Biochemist: The target is a TonB C-terminal domain-containing protein from Gammaproteobacteria: MAALESGYIAALHAELEKYKQYPRGREASLQRPEGNVVVWLLIDRGGRVLDSGIEKKATNMLLNKAAQTSLRRIEQVRPFPDAVFEGRDKYRFIATLVYNIEN

The starting antibody Fv, numbered sequentially along each chain, is: VH: EVQLVESGAEVKKPGSSVKVSCKASGDIFDRDRFSWVRQAPGQGLEWMGGIRPSVDYTNYAQKFQGRVTITADESTSTAYMELSSLRSEDTAVYYCAREAYLTDEDGNDILGPEVWGQGTTVTVSS VL: QSALTQPASVSGSLGQSVTISCTGSSSDVGDLDDVSWYQQHPGKAPNLMIYDTIRPSGVSNRFSGSKSGNTASLTISGLQAEDEADYYCSSYGSNIGFVFGGGTKLTVL

Structure prediction before any mutation:
Amino acid sequence: MAALESGYIAALHAELEKYKQYPRGREASLQRPEGNVVVWLLIDRGGRVLDSGIEKKATNMLLNKAAQTSLRRIEQVRPFPDAVFEGRDKYRFIATLVYNIEN
Amino acid sequence: EVQLVESGAEVKKPGSSVKVSCKASGDIFDRDRFSWVRQAPGQGLEWMGGIRPSVDYTNYAQKFQGRVTITADESTSTAYMELSSLRSEDTAVYYCAREAYLTDEDGNDILGPEVWGQGTTVTVSS
Amino acid sequence: QSALTQPASVSGSLGQSVTISCTGSSSDVGDLDDVSWYQQHPGKAPNLMIYDTIRPSGVSNRFSGSKSGNTASLTISGLQAEDEADYYCSSYGSNIGFVFGGGTKLTVL
């Protein structure tokens, strides 16, 4: 149970990393923002992303926009097992997008 | 160019139901959402709920939970809103709106109602 | 009432500029991001004027949006008679869905 849930959550973070993009444009180049955006995803048992959004905003708006853009591109993730996440047909997951740049 | 055309005006008795349709002139995009927004006479705009047709997912404003049903038919590019147990305070103009992602110069996707239907007047009277 | 607060009315003379404010009044909305502005003439559907900081194609450059902290503003420069309308701000609240401000009636003197 706990191992399967932890494994799924790790896979979900790996999916999010495939879609994560650092903010682009003139303001992002000038400000070089870093921070965390906490997001939520409503995912059905078959792995369809039904809805998503920001749970806790970063202080820099450019990161929040980048996170929203990435979230909207995610339509399908891997299914979750029948016996986990309280056996629900859909579940609301929380994840953290970490934005860093190398110096 | 996309247009949203709603069904005609309705006069209803209290306790009945109404179903309003909203036909898009173009394809429904997989990621687009249709919303229903109403406006009572002399009042502001009130979001009722929306549907994302590609995944058949709906969410409703808390005020309307239990009375409203929103559906869509992707093959006809048509969304529907049904409001049950009508009361006189449900007299309003009912708009459908297509929420779509607009991409800014920097590549950010921003969600908002981009296109509105002409509105459907629903009058609830005895 | 609404999680977004707008003044009930504003006015300005032809050729002047006016600013309409929109302030978040609930923790559910937080700092205002991605605020949109709609214009509505009597008997007509609302029309999108500003999408966060973006002016959609076909909207006059007399319209601009800005934001600072918990307040977004719509500025209309070079007022014309046809600008007389109701204006609504909107935002997406993560816990409550879309919300609209109460609307602002603009009168052009």

Structural biologist: All the structures and outcomes here are computed predictions, not experimental measurements.

Biochemist: What does heavy-chain Val55→Tyr + light-chain Asp31→Leu + light-chain Leu32→Gly do?

Structural biologist: Val55 rests against target Arg48 and Leu50, Asp31 makes a backbone hydrogen bond to target Lys57, and Leu32 has no steady partner. The variant scores above the start and becomes the parent for further mutations. Tyr55 keeps the same neighbours, perhaps covering them more fully. Leu31 and Gly32 graze target Met61, and new bonds form elsewhere to target Arg72 and Arg73.

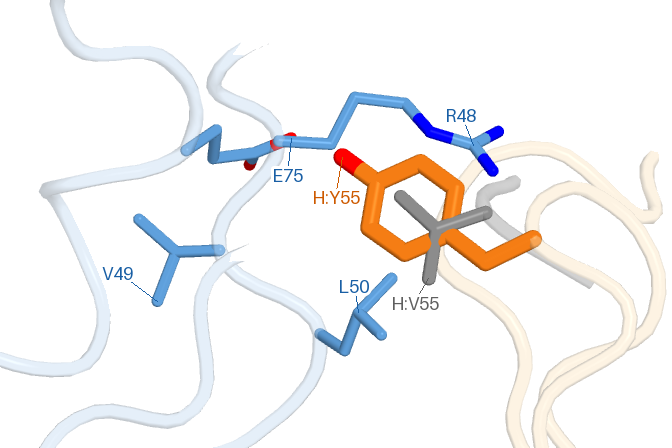
Heavy-chain Val55→Tyr, old side chain gray and new orange, with target Arg48, Leu50 and Glu75 in blue. Only one of the repeated predictions is pictured each time, with dashes for its possible hydrogen bonds; some don't hold up in repeat predictions, and the text doesn't count them.

Biochemist: And heavy-chain Thr103→Glu + Leu111→Asp?

Structural biologist: The originals brush target Arg73 and Arg72, respectively. This step scores far below the parent. No reliable pose emerges, so contacts cannot explain it, but adding acids near arginines is evidently not enough.

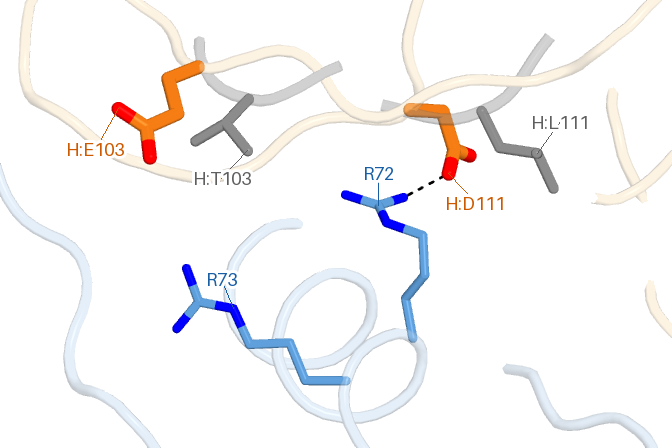
Heavy-chain Thr103→Glu + Leu111→Asp beside target Arg72 and Arg73.

Biochemist: What about heavy-chain Tyr57→Trp + light-chain Asn95→Asp?

Structural biologist: Tyr57 lies against target Leu42, Leu50 and Asp51, hydrogen-bonding to the aspartate; Asn95 grazes target Arg92. The pair scores far below the parent, with its placement uncertain. Tryptophan lacks the hydroxyl and may be too bulky here.

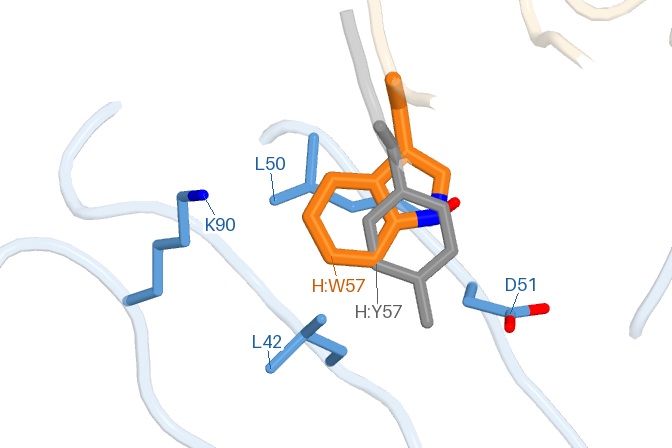
Heavy-chain Tyr57→Trp with target Leu42, Leu50 and Asp51.

Biochemist: How does heavy-chain Arg33→Lys + Asp109→Gln fare?

Structural biologist: Arg33 forms a salt bridge with target Asp51. Asp109 forms one with target Arg73, plus backbone hydrogen bonds to target Thr69 and Arg72. The result scores below the parent. Of those links only the Arg72 bond survives, and the combined losses probably matter.

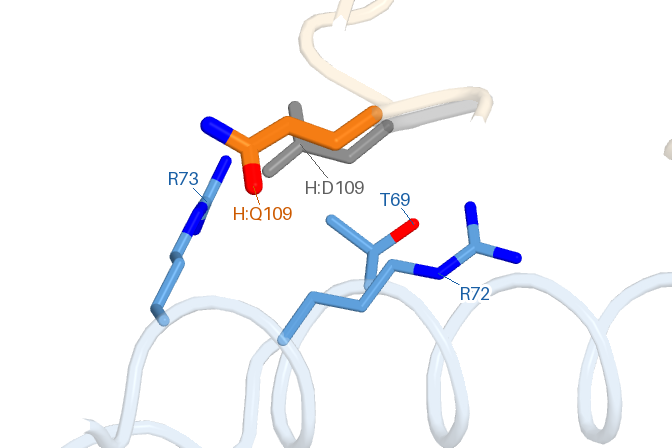
Heavy-chain Asp109→Gln with target Thr69, Arg72 and Arg73.

Biochemist: And heavy-chain Arg33→Tyr + Tyr55→Asp + Asp109→Gln?

Structural biologist: Arg33 and Asp109 start with those same partners, while Tyr55 covers target Arg48 and Leu50. This scores far below the parent and yields no dependable pose. Aspartate may be a poor substitute for a ring lying against leucine.

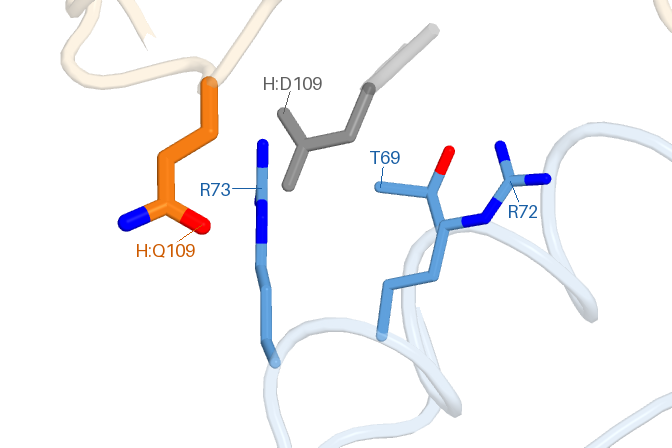
Heavy-chain Asp109→Gln, overlaid on the parent's pose, near target Thr69, Arg72 and Arg73.

Biochemist: What of heavy-chain Ser54→Thr + heavy-chain Leu111→Asp + light-chain Gly32→Glu?

Structural biologist: Ser54 has a backbone hydrogen bond to target Arg48, Leu111 skims target Arg72, and Gly32 skims target Met61 and Lys65. The variant scores far below the parent and cannot be placed confidently. Suspicion falls on Asp111, shared with an earlier setback, though it never appears alone.

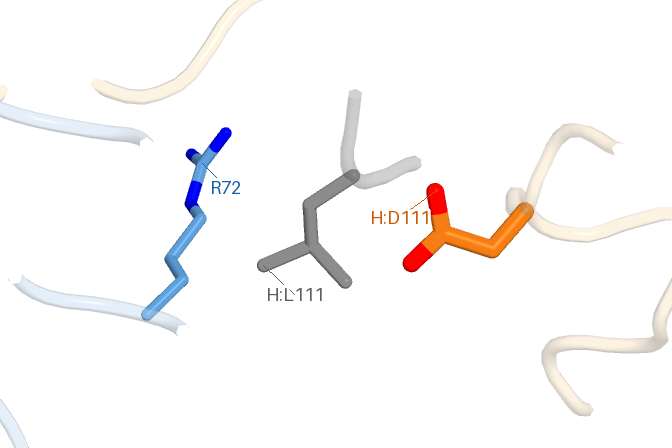
Heavy-chain Leu111→Asp, overlaid on the parent's pose, near target Arg72.

Biochemist: And heavy-chain Tyr55→His + Tyr57→Glu?

Structural biologist: Together these tyrosines cover target Leu42, Arg48, Leu50 and Asp51. Replacing them scores far below the parent, leaving the pose unresolved. The leucines probably prefer less polar company, and Glu57 could repel target Asp51.

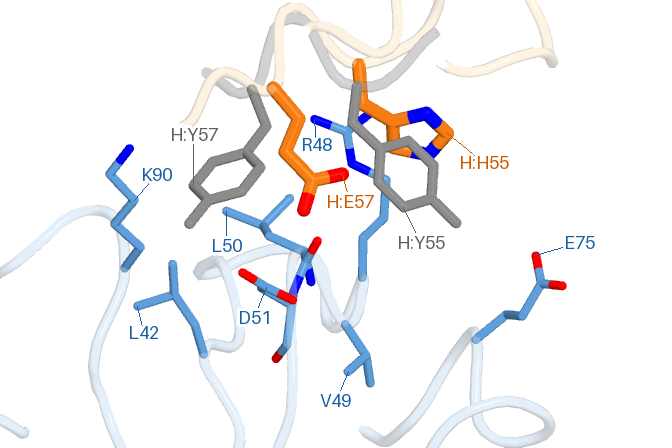
Heavy-chain Tyr55→His + Tyr57→Glu, overlaid on the parent's pose, with target Leu42, Arg48, Leu50 and Asp51.

Biochemist: What happens with heavy-chain Arg31→Gln + Asn59→Glu?

Structural biologist: Arg31 pairs with target Glu75 and bonds to the backbone of target Arg72; Asn59 just reaches target Asp51. This step scores far below the parent, without a trustworthy pose. Making the binder more negative near those target acids is a plausible cause.

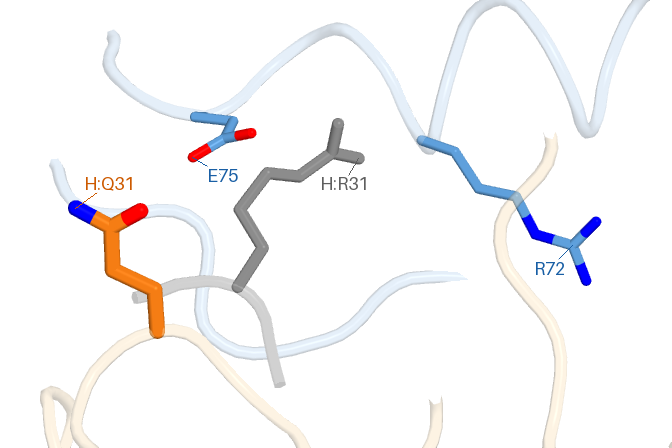
Heavy-chain Arg31→Gln, overlaid on the parent's pose, with target Arg72 and Glu75.

Biochemist: And heavy-chain Arg52→Lys + light-chain Ile54→Asn?

Structural biologist: Arg52 has a salt bridge to target Glu75, while Ile54 makes no lasting contact. The pair scores above the parent and replaces it. Lys52 hydrogen-bonds to the backbone of target Leu50, and Asn54 stays unengaged. The slimmer lysine may fit better while preserving the charge.

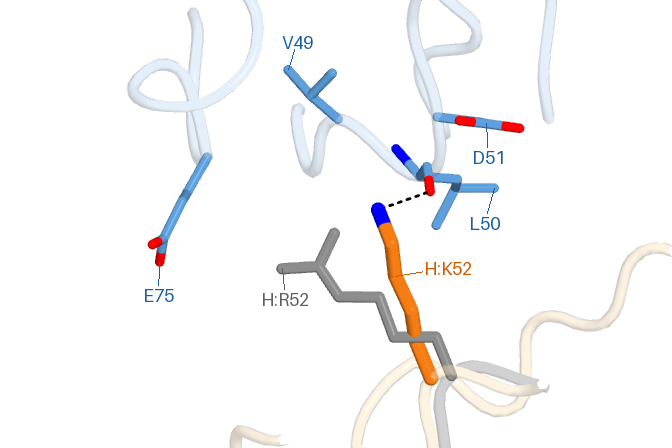
Heavy-chain Arg52→Lys with target Leu50, Asp51 and Glu75.

Biochemist: How about heavy-chain Asp109→Thr + light-chain Asp33→Thr?

Structural biologist: Asp109 still engages target Thr69, Arg72 and Arg73. Asp33 pairs with target Lys57 and makes a backbone bond to target Lys65. Scoring above the parent, this variant is carried forward. Both salt bridges go, but Thr109 keeps its backbone bonds and adds a hydrogen bond to target Arg72. Thr33 bonds to target Lys57, and light-chain Asp34 to target Gln68. The new hydrogen bonds may outweigh the lost charge pairs.

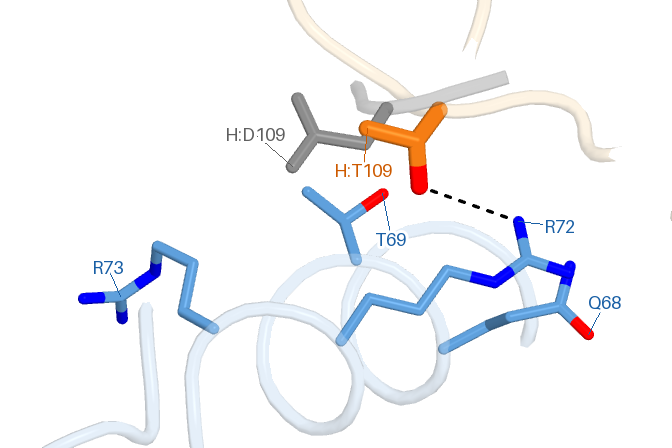
Heavy-chain Asp109→Thr with target Gln68, Thr69, Arg72 and Arg73.

Biochemist: And light-chain Ser26→Ile + Asp34→Ile?

Structural biologist: Ser26 has a backbone bond to target Lys57; Asp34 bonds to target Gln68 and pairs with target Arg72. This scores far below the parent. Ile26 disengages, Ile34 merely leans on Gln68, and the pose shifts, with heavy-chain Thr109 losing its backbone bonds. The polar links probably help hold the orientation.

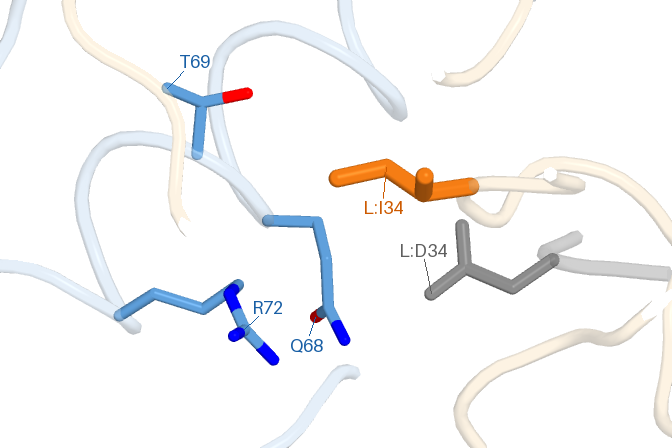
Light-chain Asp34→Ile with target Gln68, Thr69 and Arg72.

Biochemist: What does heavy-chain Lys52→Arg + light-chain Leu31→Asp give?

Structural biologist: Lys52 bonds to the backbone of target Leu50. Leu31 now sits against target Lys57 and Thr59, with a backbone bond to target Asn64. The double reversion scores far below the parent. Arg52 switches to the backbone of target Val49, Asp31 bonds to target Lys57 and Met61, and heavy-chain Thr109 loses a bond to target Arg72. Leucine's packing may be worth more than the replacement bonds.

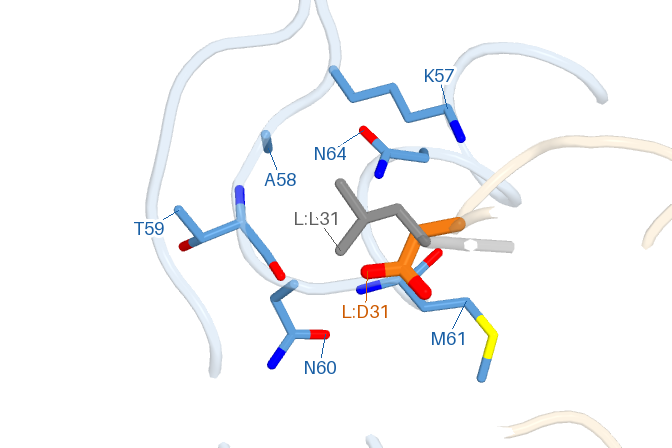
Light-chain Leu31→Asp with target Lys57, Thr59, Met61 and Asn64.

Biochemist: And heavy-chain Leu111→Ile + light-chain Asp34→Gly?

Structural biologist: Leu111 grazes target Arg72, while Asp34 holds both that arginine and target Gln68. The variant scores below the parent. Ile111 nestles against both, but Gly34 contacts neither, and heavy-chain Thr109 loses its bonds to Arg72. Extra packing seems not to replace that polar network.

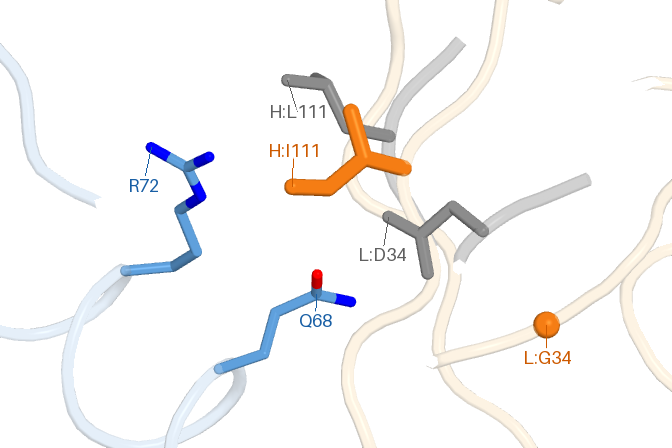
Heavy-chain Leu111→Ile + light-chain Asp34→Gly with target Gln68 and Arg72.

Biochemist: What about heavy-chain Tyr55→Leu + heavy-chain Thr109→Asp + light-chain Gly32→Ile?

Structural biologist: Tyr55 covers target Arg48 and Leu50, Thr109 bonds to target Thr69 and Arg72, and Gly32 brushes target Met61 and Lys65. This step scores below the parent. Leu55 keeps the same neighbours, Asp109 regains its salt bridge to target Arg73, and Ile32 grazes Met61. Nearby light-chain contacts with target Lys57 and Thr59 disappear, perhaps because that loop benefits from glycine's flexibility.

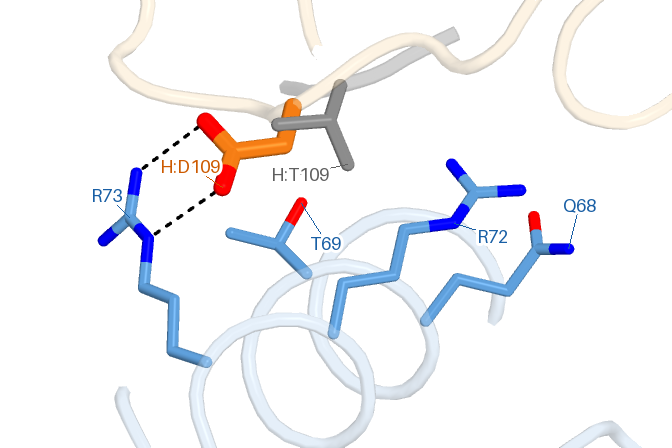
Heavy-chain Thr109→Asp with target Thr69, Arg72 and Arg73.

Biochemist: And heavy-chain Asp106→Glu + light-chain Leu31→Trp?

Structural biologist: Asp106 skims target Arg24 and Gly25; Leu31 engages target Lys57, Thr59 and Asn64. The pair scores below the parent. Glu106 remains peripheral, while Trp31 only brushes target Lys57 and Met61, and its loop loses backbone bonds to Lys57. Tryptophan is probably too large for leucine's place.

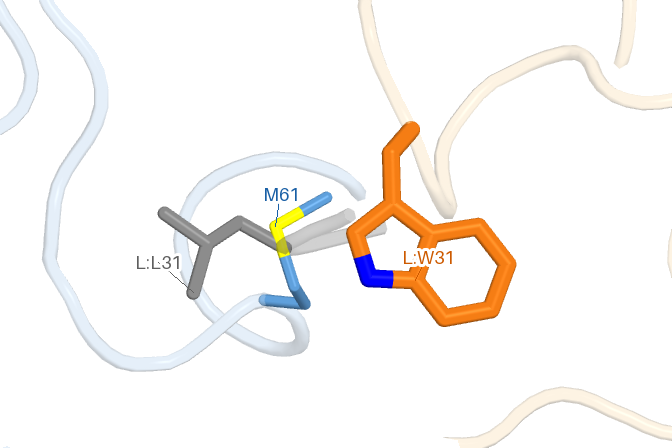
Light-chain Leu31→Trp near target Met61, with the parent overlaid on the new pose.

Biochemist: How does heavy-chain Ser54→Lys + light-chain Gly93→Asp do?

Structural biologist: Ser54 now only grazes target Arg48, and Gly93 has no regular partner. This scores above the parent and takes its place. Neither new residue gains a contact. Light-chain Asn95 bonds to the backbone of target Ile54, but heavy-chain Arg33 loses its salt bridge, and backbone bonds to target Lys57 go too. The contacts leave the gain unexplained.

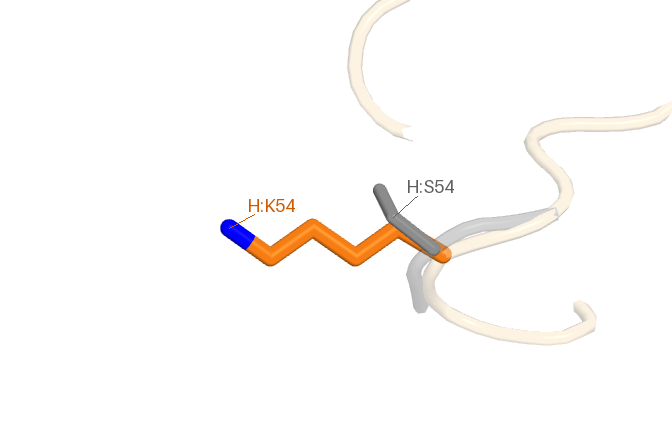
Heavy-chain Ser54→Lys, with no target residue near enough to draw.

Biochemist: And light-chain Val29→Ile + Thr33→Asp?

Structural biologist: Val29 lacks a stable contact, and Thr33 by now just brushes target Lys57. The variant scores above the parent and succeeds it. Ile29 grazes target Met61, while light-chain Asp33 and Asp93 both form salt bridges with Lys57, a likely source of the gain.

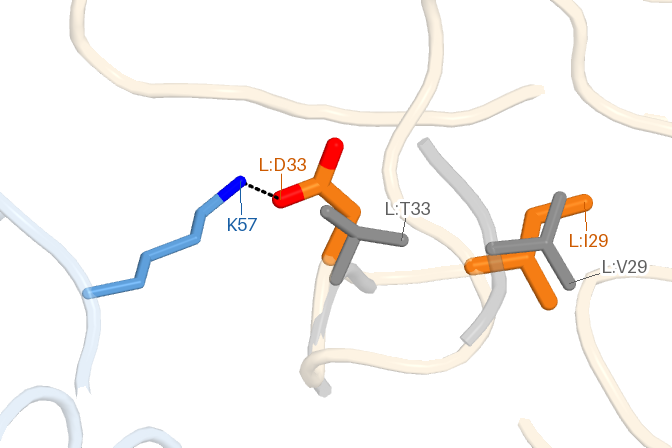
Light-chain Val29→Ile + Thr33→Asp with target Lys57.

Biochemist: What about heavy-chain Tyr55→Phe + Leu111→Ile?

Structural biologist: Tyr55 lies on target Arg48 and Leu50, and Leu111 skims target Arg72. This scores about level with the parent, which stays. Phe55 keeps the packing, suggesting the hydroxyl is dispensable. Ile111 presses closer to Arg72, while gains and losses elsewhere may cancel.

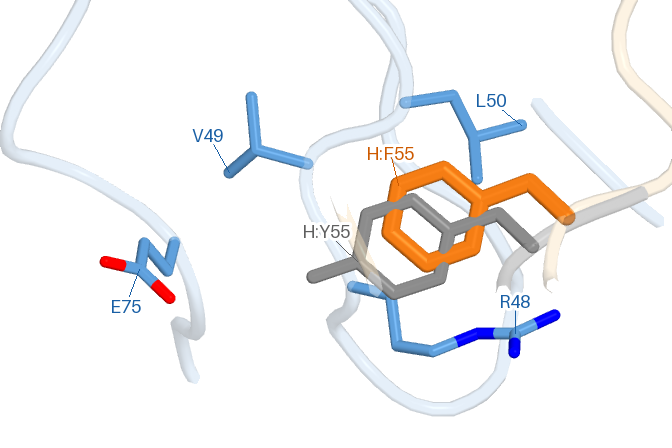
Heavy-chain Tyr55→Phe with target Arg48, Leu50 and Glu75.

Biochemist: Which design comes out best, and what does this target want?

Structural biologist: The parent established by light-chain Val29→Ile + Thr33→Asp is best, scoring far above the start with a confidently predicted interface: VH: EVQLVESGAEVKKPGSSVKVSCKASGDIFDRDRFSWVRQAPGQGLEWMGGIKPKYDYTNYAQKFQGRVTITADESTSTAYMELSSLRSEDTAVYYCAREAYLTDEDGNTILGPEVWGQGTTVTVSS VL: QSALTQPASVSGSLGQSVTISCTGSSSDIGLGDDVSWYQQHPGKAPNLMIYDTNRPSGVSNRFSGSKSGNTASLTISGLQAEDEADYYCSSYDSNIGFVFGGGTKLTVL

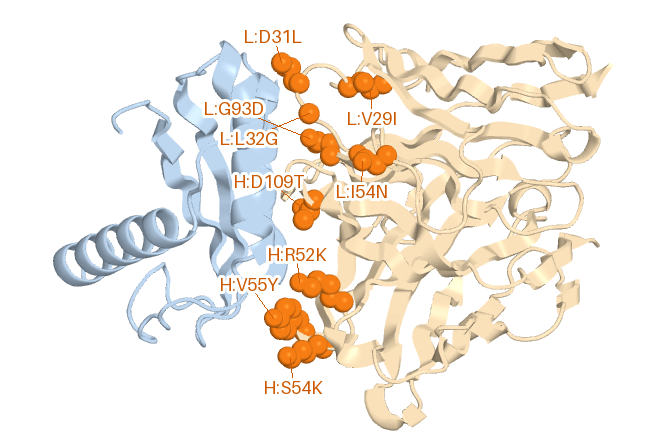
The final complex, target pale blue and binder pale orange, with side chains that differ from the start as orange spheres.

Structural biologist: Since the mutations come in groups, individual preferences are inferences. On the heavy chain, the predictions favor an aromatic ring at 55 over target Arg48 and Leu50, tyrosine at 57 against target Leu42, Leu50 and Asp51, and lysine at 52. Threonine suits 109, bonding to target Thr69 and Arg72, while heavy-chain Tyr101 and Asn108 rest against target Arg72 and Lys65, respectively.

On the light chain, they favor leucine at 31 against target Lys57 and Thr59, glycine beside it, and asparagine at 95 bonding to target Trp40 and Ile54. They also favor well-placed aspartates: 28, 33 and 93 around target Lys57, 34 at target Gln68 and Arg72, and 52 at target Lys65.

They disfavor acids at heavy-chain 55, 57 and 111, tryptophan at heavy-chain 57 or light-chain 31, and giving up light-chain Asp34 or, less certainly, heavy-chain Arg31. Although this target surface is rich in positive charge, predicted binding seems to depend on where the acids sit and on keeping its nonpolar patches covered.